# Shaping a minibinder against an Exportin-2-like protein

The target was an Exportin-2-like protein from Pentapetalae, possibly a single domain of it: MNWKHKDCAIYLVVSLSTKKAGTSNVSTDLVDVQSFFQSVIVPELQSSDVNGYPMLKADALKFFTMFRSQISKHVALQYLPDLVRFLTAESNVVHSYAASCIEKLLKDEGGRARYSSADIAPIFPIYTTS

The starting binder was a 90-residue miniprotein: QRRRLRRKLLKALDKLRDGNHPEIARYALAYLFADFGPSITISEKAVRRVLRRLEELAEDDDDPETLRKLLRVVEVILRLIRRIRRRRRQ

Here is the predicted structure of the unmutated complex.
């Protein structure tokens, strides 16, 4: 995989999804969003090397942020540990995009909590009892 | 340095628009996305919409980092177009 091609592909999908009054979403002319998420974005989010190819990590985080409502509620939550891991990235952009992504993932359209403690607890099993 | 980046970007977009048959640009985009799941049919209409949106982004943004990213993206597409043209001549 040429990382520059991957970077270009993700950037096009993300940047062309922004709508202006009277314009349509161009990104759906390029990719099936669900397929693109699974084949392109998930591998970057699940990478153990948070510092590898920081531009690709930033692209993936921006994609996830932009398209979070098109990913099922429960599926999106499964990636929260990965997002938290990216807060340790050396790249300021990756760190900042990860923080923004977490904030937006955890809130609904009205700014209220999108997930309950019961939803989140299985994702981060810690010393507590149910 | 913003003006220099914008000038380079607009010049690259002009090359992308003026120098390319829509069919060749379509193949370049298809080639770009080929490694990322099932084959996606990209129409010539979609190519024109992509070009229009890239031009709008270039006109609307003054941030140097955004302009550098746009320029890099356009240059990847142009490089793919040149590769496709070389193949067709052979």
């Amino acid at each position: 995989m040429n990382w520059k091609h991957k970077d270009c592909a993700i950037y096009l999908v993300v940047s062309l999804s922004t709508k202006k009054a009277g314009t349509s979403n161009v990104s759906t002319d390029l990719v099936d969003v669900q397929s693109f998420f699974q084949s392109v974005i998930v591998p970057e989010l699940q990478s153990s090397d948070v510092n590898g190819y920081p531009m690709l990590k930033a692209d993936a985080l921006k994609f996830f942020t932009m398209f979070r409502s098109q990913i099922s509620k429960h599926v999106a939550l499964q990636y929260l540990p990965d997002l938290v891991r990216f807060l340790t990235a050396e790249s300021n952009v990756v760190h900042s995009y990860a923080a923004s992504c977490i904030e937006k993932l955890l809130k609904d359209e009205g700014g209220r909590a999108r997930y309950s403690s019961a939803d989140i607890a299985p994702i981060f099993p810690i010393y507590t009892t149910s | 340095q913003r003006r220099r980046l914008r000038r380079k970007l607009l010049k690259a977009l002009d090359k992308l628009r003026d120098g390319n048959h829509p069919e060749i640009a379509r193949y370049a985009l298809a080639y770009l996305f080929a490694d990322f799941g099932p084959s996606i049919t990209i129409s010539e209409k979609a190519v024109r919409r992509v070009l229009r949106r890239l031009e709008e982004l270039a006109e609307d943004d003054d941030d140097p980092e955004t302009l550098r990213k746009l320029l890099r993206v356009v240059e990847v597409i142009l490089r793919l177009i040149r590769r496709i043209r070389r193949r067709r001549r052979q």

The site centred on the target's helical stretch from Asn2 to Leu16, where hydrophobic Ala9, Tyr11, Leu12 and Val13 lie near charged Lys4, Lys6 and Asp7. It extended to the target's Asp29–Val31 loop and neighbouring helices.

All structures and binding effects here were computed by structure prediction, not measured in a laboratory. Mutations always refer to the binder, and each variant was compared with the reference, the best design up to that point.

## Variant 1: p.Arg49Trp + p.Val50Gln + p.Leu80Met

In helix 3, Arg49 formed a salt bridge with target Asp29 and a hydrogen bond with Ser24, while Val50 lay against target Leu16 and Leu30. Leu80, in helix 4, grazed target His5. The mutations were expected to reduce affinity sharply. No reliable pose emerged, perhaps because a charge pair vanished as a polar group entered a hydrophobic patch.

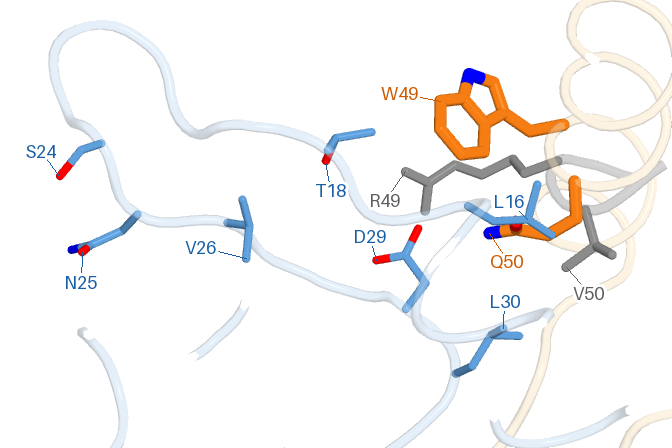
Mutations p.Arg49Trp and p.Val50Gln near target Leu16, Asp29 and Leu30, with old side chains gray, new ones orange and target residues blue. Throughout, dashed lines are the polar contacts of just the one model drawn; the discussion ignores those that don't recur across predictions.

## Variant 2: p.Leu29Arg + p.Tyr31Asp + p.Ala46Leu

In helix 2, Leu29 brushed target Leu12 and Leu30, and Tyr31 had no lasting contact. Ala46, in helix 3, touched target Asp29. Predicted affinity fell steeply, and the binder could not be placed confidently. Arginine beside leucines, or extra bulk at position 46, may have been responsible.

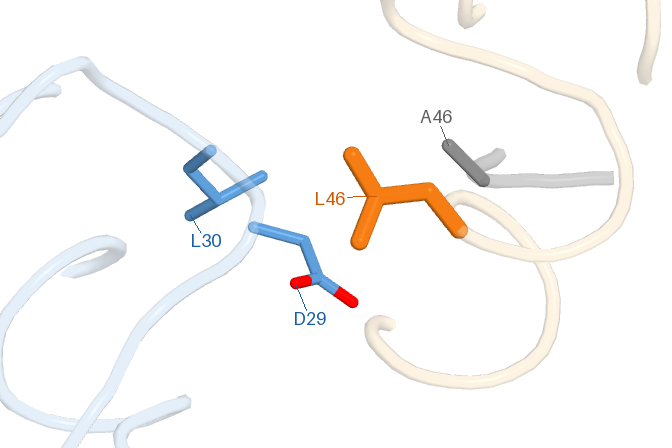
Mutation p.Ala46Leu beside target Asp29 and Leu30.

## Variant 3: p.Arg49Glu + p.Arg53His + p.Ile77Thr

Arg49 paired with target Asp29, nearby Arg53 rested on target Leu16, and Ile77 in helix 4 met target Leu12. A large reduction in affinity was expected, again without a dependable pose. Glutamate could have repelled Asp29, and threonine offered less hydrophobic surface.

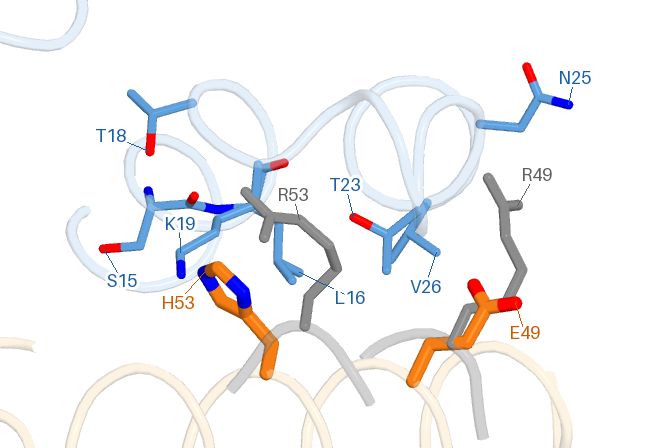
Mutations p.Arg53His and p.Arg49Glu near target Ser15, Leu16 and Val26.

## Variant 4: p.Tyr31Glu + p.Arg72Met

Tyr31 made no persistent contact, and Arg72 in helix 4 leaned on target Met55. Affinity was expected to stay about the same, so the reference stood. Met72 kept that contact, plausibly by mimicking arginine's hydrocarbon stem. Glu31 remained unengaged, and binder Leu54 left target Leu12.

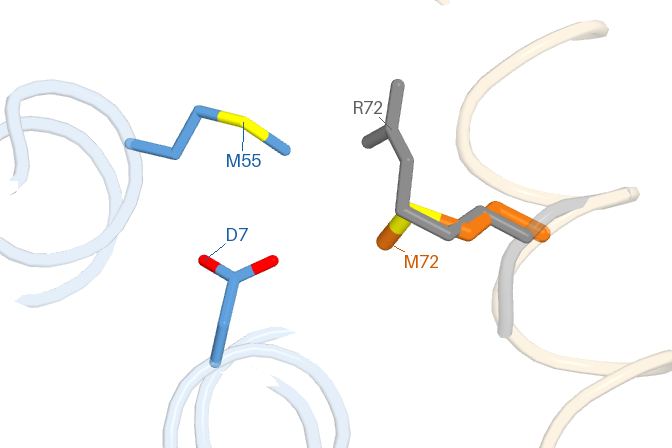
Mutation p.Arg72Met near target Asp7 and Met55.

## Variant 5: p.Tyr31Phe + p.Leu32Phe + p.Phe33Leu

Beside the unengaged Tyr31, Leu32 covered target His5, Cys8 and Ala9. Phe33 nestled among target Ala9, Leu12, Val13, Leu30, Val31 and Phe36. This combination was expected to reduce affinity greatly. Its pose was uncertain, but the loss suggested that shape mattered, since the new residues were still hydrophobic.

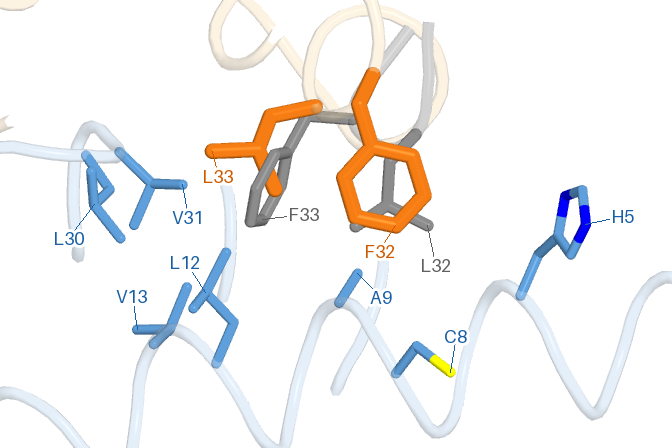
Mutations p.Phe33Leu and p.Leu32Phe among target His5, Ala9, Leu12 and Val31.

## Variant 6: p.Arg49Trp + p.Val76Leu

Arg49 engaged target Ser24, Val26 and Asp29, and Val76 in helix 4 touched target Cys8. The prediction was for much lower affinity. Trp49 lay against target Leu16, Ser17 and Thr18, while Leu76 additionally reached target His5. Binder Phe33 and Leu54 lost target Leu12, so the added bulk may have disturbed central packing besides costing the salt bridge.

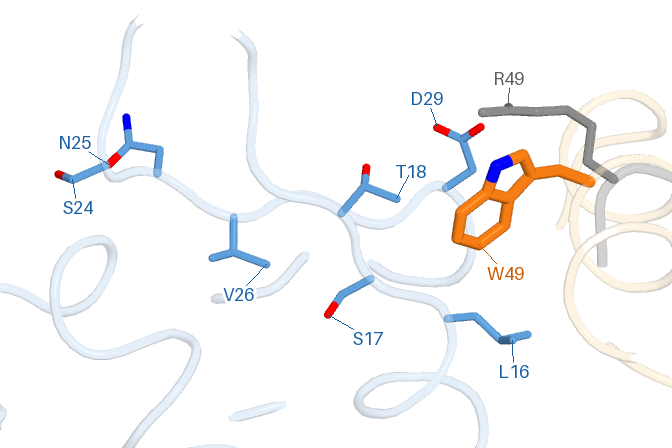
Mutation p.Arg49Trp near target Leu16, Ser17, Thr18 and Asp29.

## Variant 7: p.Phe36Thr + p.Arg49Leu

Binder Phe36, in helix 2, spanned target Met1, His5, Lys6, Ala9 and Val40 and made a backbone hydrogen bond to Ser39. Arg49 held target Asp29. Together, the mutations were expected to reduce affinity. Thr36 retained only target Ala9 and Val40, and Leu49 only Val26. Lost aromatic surface and lost charge pairing were both plausible causes.

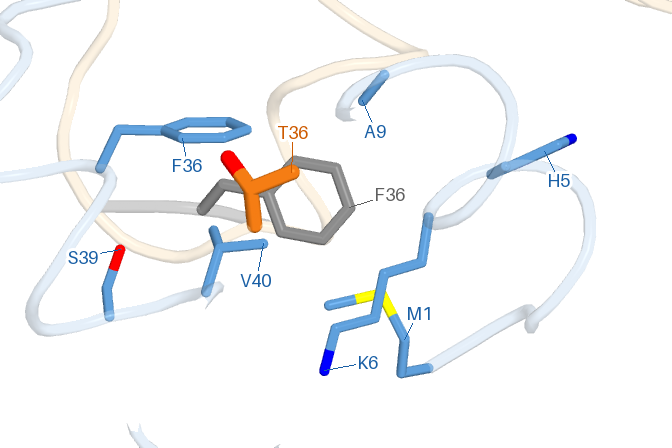
Mutation p.Phe36Thr near target His5, Lys6, Ala9 and Val40.

## Variant 8: p.Pro38Val + p.Lys69His

Pro38, in a loop, touched target Ser35. Lys69, in helix 4, formed salt bridges with target Asp7 and Asp59 and lay against Tyr11 and Met55. This pair was expected to enhance affinity, and the variant became the reference.

Val38 reached target Val31 and Phe36, while His69 hydrogen-bonded to target Asp7 and stayed against Tyr11. Binder Val76 gained target Lys4 and Ile77 gained target Cys8, although Phe33 slipped off target Leu12. Better hydrophobic packing may have outweighed the lost salt bridges, but neither mutation was tested alone.

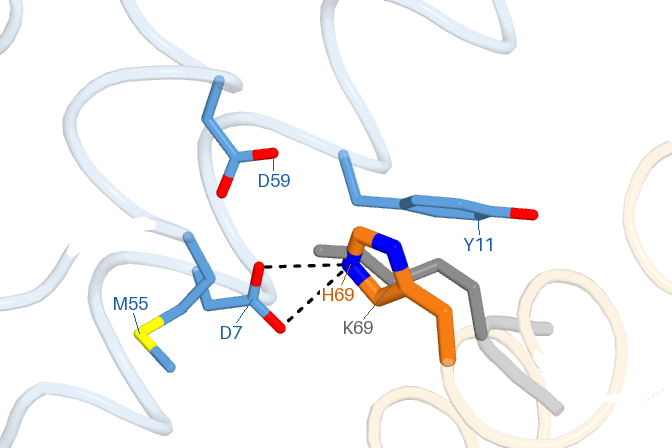
Mutation p.Lys69His among target Asp7, Tyr11, Met55 and Asp59.

## Variant 9: p.Arg49Tyr + p.Arg53Phe

In the new reference, Arg49 paired with target Asp29, and Arg49 and Arg53 hydrogen-bonded to the target backbone at Leu16 and Ser15, respectively. Expected affinity declined. Both rings touched target Leu16, and Phe53 also met Ser15 and Lys19, but this packing apparently could not replace the polar interactions.

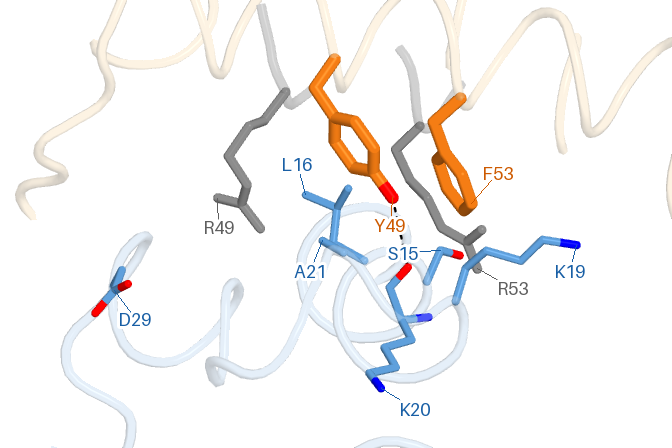
Mutations p.Arg49Tyr and p.Arg53Phe near target Ser15, Leu16, Lys19 and Asp29.

## Variant 10: p.Leu57Ser + p.Val73Tyr

Leu57 in helix 3 and Val73 in helix 4 both contacted target Tyr11, with Val73 also touching Cys8. The substitutions were expected to reduce affinity. Ser57 hydrogen-bonded to target Tyr11 and Tyr73 to target Asp7, yet binder His69 lost both partners. The larger ring may have displaced it.

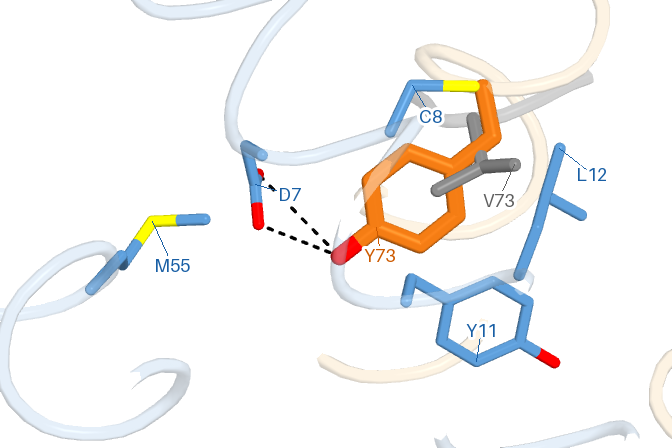
Mutation p.Val73Tyr near target Asp7, Cys8 and Tyr11.

## Variant 11: p.Arg53Ile + p.Leu57Trp

Arg53 bonded to the backbone of target Ser15, and Leu57 rested on target Tyr11. Weaker binding was predicted. Ile53 touched only target Leu16, while Trp57 covered Tyr11 and Ser15. Isoleucine's side chain cannot donate a hydrogen bond, which may explain part of the loss.

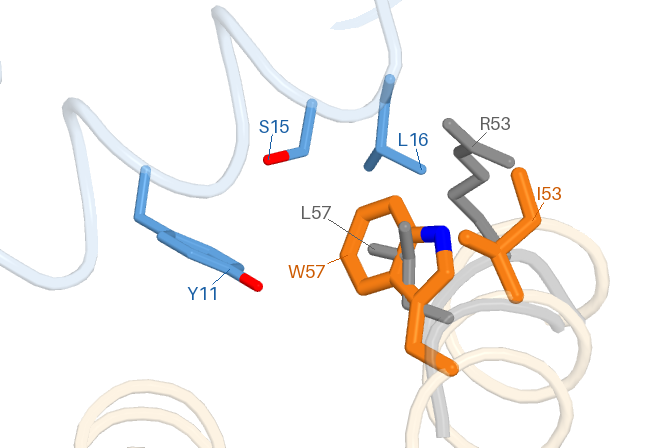
Mutations p.Leu57Trp and p.Arg53Ile beside target Tyr11, Ser15 and Leu16.

## Variant 12: p.Leu54Asn + p.Ile77Val

Leu54, in helix 3, only skimmed target Tyr11 and Leu12, whereas Ile77 sat against Cys8 and Leu12. Affinity was expected to drop markedly, and no trustworthy pose was found. Asparagine might have destabilised the binder's own helical packing, or valine might have left a gap.

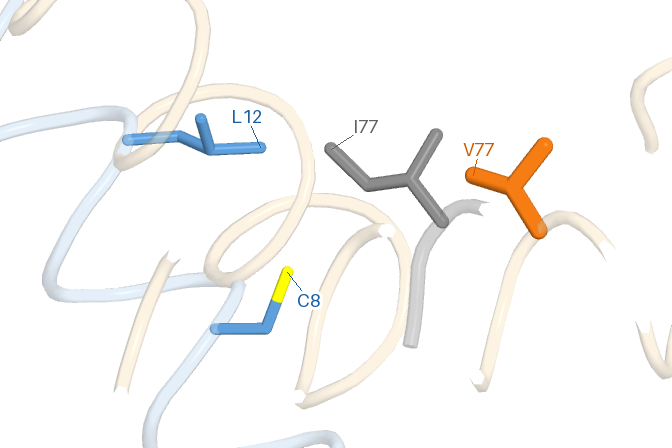
Mutation p.Ile77Val, overlaid on the reference's pose, beside target Cys8 and Leu12.

## Variant 13: p.Leu29Ile + p.Leu32Phe + p.Phe33Ala

Leu29 grazed target Leu12, Leu32 covered target His5, Cys8 and Ala9, and Phe33 filled the neighbouring hydrophobic patch. The result was a severe loss of predicted affinity. Ile29 met target Leu12, but Phe32 lost Ala9 and Ala33 had no stable contact. Emptying the patch was a likely contributor.

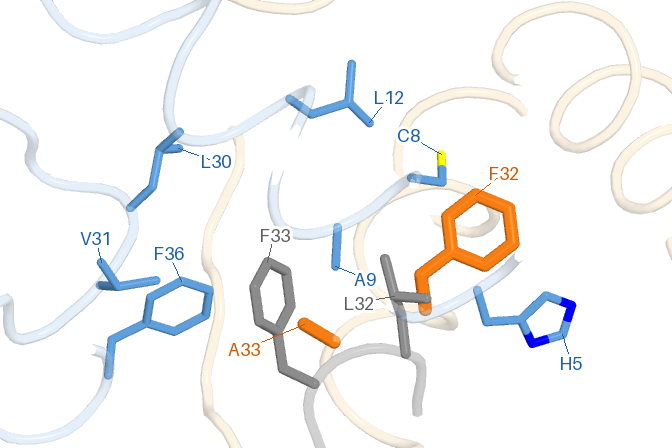
Mutations p.Leu32Phe and p.Phe33Ala near target Cys8, Ala9, Val31 and Phe36.

## Variant 14: p.Leu57Trp + p.Arg72Tyr

Leu57 touched target Tyr11, while Arg72 now lay on target Trp3 and formed a salt bridge with Asp7. These mutations were expected to reduce affinity substantially. Trp57 hardly reached target Tyr11 and Ser15, Tyr72 touched only target Lys4, and binder Val76 lost Lys4. The bulky rings may have fitted poorly.

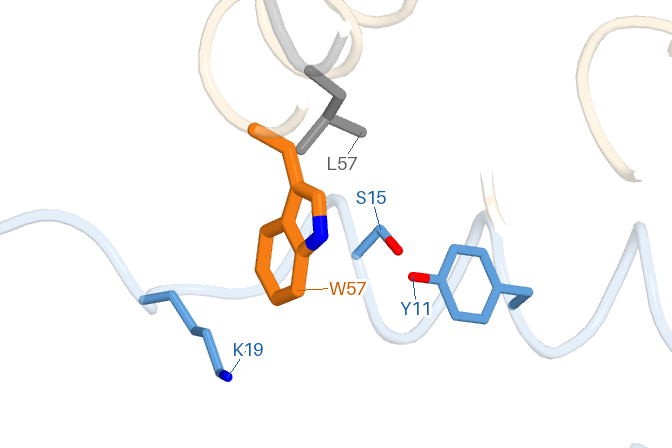
Mutation p.Leu57Trp near target Tyr11, Ser15 and Lys19.

## Variant 15: p.Asp35Glu + p.Ala46Gly + p.Pro64Glu

Asp35, in helix 2, hydrogen-bonded to target His5. Neither Ala46 nor Pro64, in helix 4, had a consistent target contact. Enhanced affinity was expected, making this the new reference.

Glu35 kept the hydrogen bond and also packed against His5, plausibly through its extra methylene. Binder Phe33 regained target Leu12 and Arg72 reached target Lys4, while binder Phe36 lost target Ala9. Gly46 and Glu64 stayed unengaged, so contacts did not reveal their contribution.

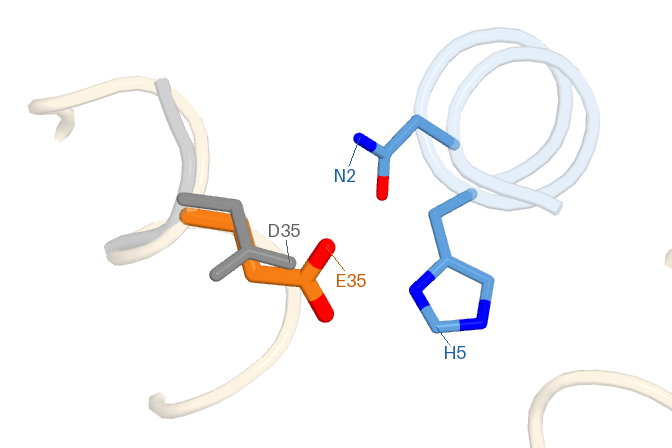
Mutation p.Asp35Glu beside target Asn2 and His5.

## Variant 16: p.Lys8Arg + p.Arg72Met

Lys8, in helix 1, had no regular target contact. Arg72 touched target Trp3 and Lys4 and paired with Asp7. Expected affinity was essentially unchanged, and the reference was kept. Arg8 remained unengaged, while Met72 packed against target Trp3, Lys4, Asp7 and Met55. That packing, with a new hydrogen bond from binder His69 to target Asp59, may have offset the missing salt bridge.

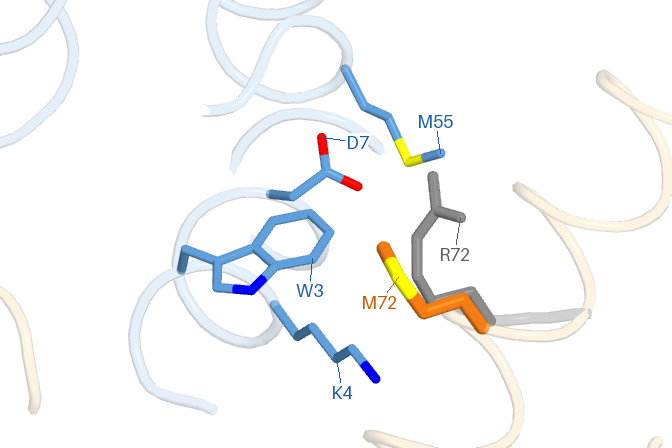
Mutation p.Arg72Met among target Trp3, Lys4, Asp7 and Met55.

## The resulting design

Variant 15 was the best overall, carrying p.Asp35Glu + p.Pro38Val + p.Ala46Gly + p.Pro64Glu + p.Lys69His. Its interface was confidently modelled, and it was expected to bind more tightly than the starting binder.

Its sequence was: QRRRLRRKLLKALDKLRDGNHPEIARYALAYLFAEFGVSITISEKGVRRVLRRLEELAEDDDDEETLRHLLRVVEVILRLIRRIRRRRRQ

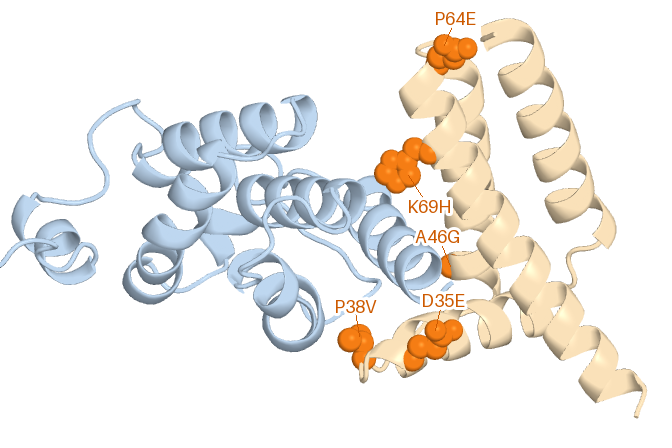
The final complex, with the target pale blue, the binder pale orange and side chains differing from the start as orange spheres.

## What this target wants

The predictions favored a closely fitted hydrophobic centre. Binder Phe33 filled the patch around target Ala9, Leu12 and Val13, flanked by Leu32, aromatic Phe36 and compact Val38. Aliphatic binder residues at 50, 57, 70, 73, 76 and 77 covered the target helix around Cys8, Tyr11, Leu12 and Leu16.

Around that centre, the predictions favored polar binder side chains with matching partners: Arg49 for target Asp29, Arg53 for the target Ser15 backbone, Glu35 for target His5 and His69 for target Asp7. Position 72 accepted a long, flexible arginine or methionine.

Changes to avoid included replacing Arg49 or Arg53, shrinking Phe33 or Phe36, adding large rings at 32, 57, 72 or 73, and making hydrophobic positions polar. Because mutations always came in groups, these preferences remained inferences rather than isolated effects.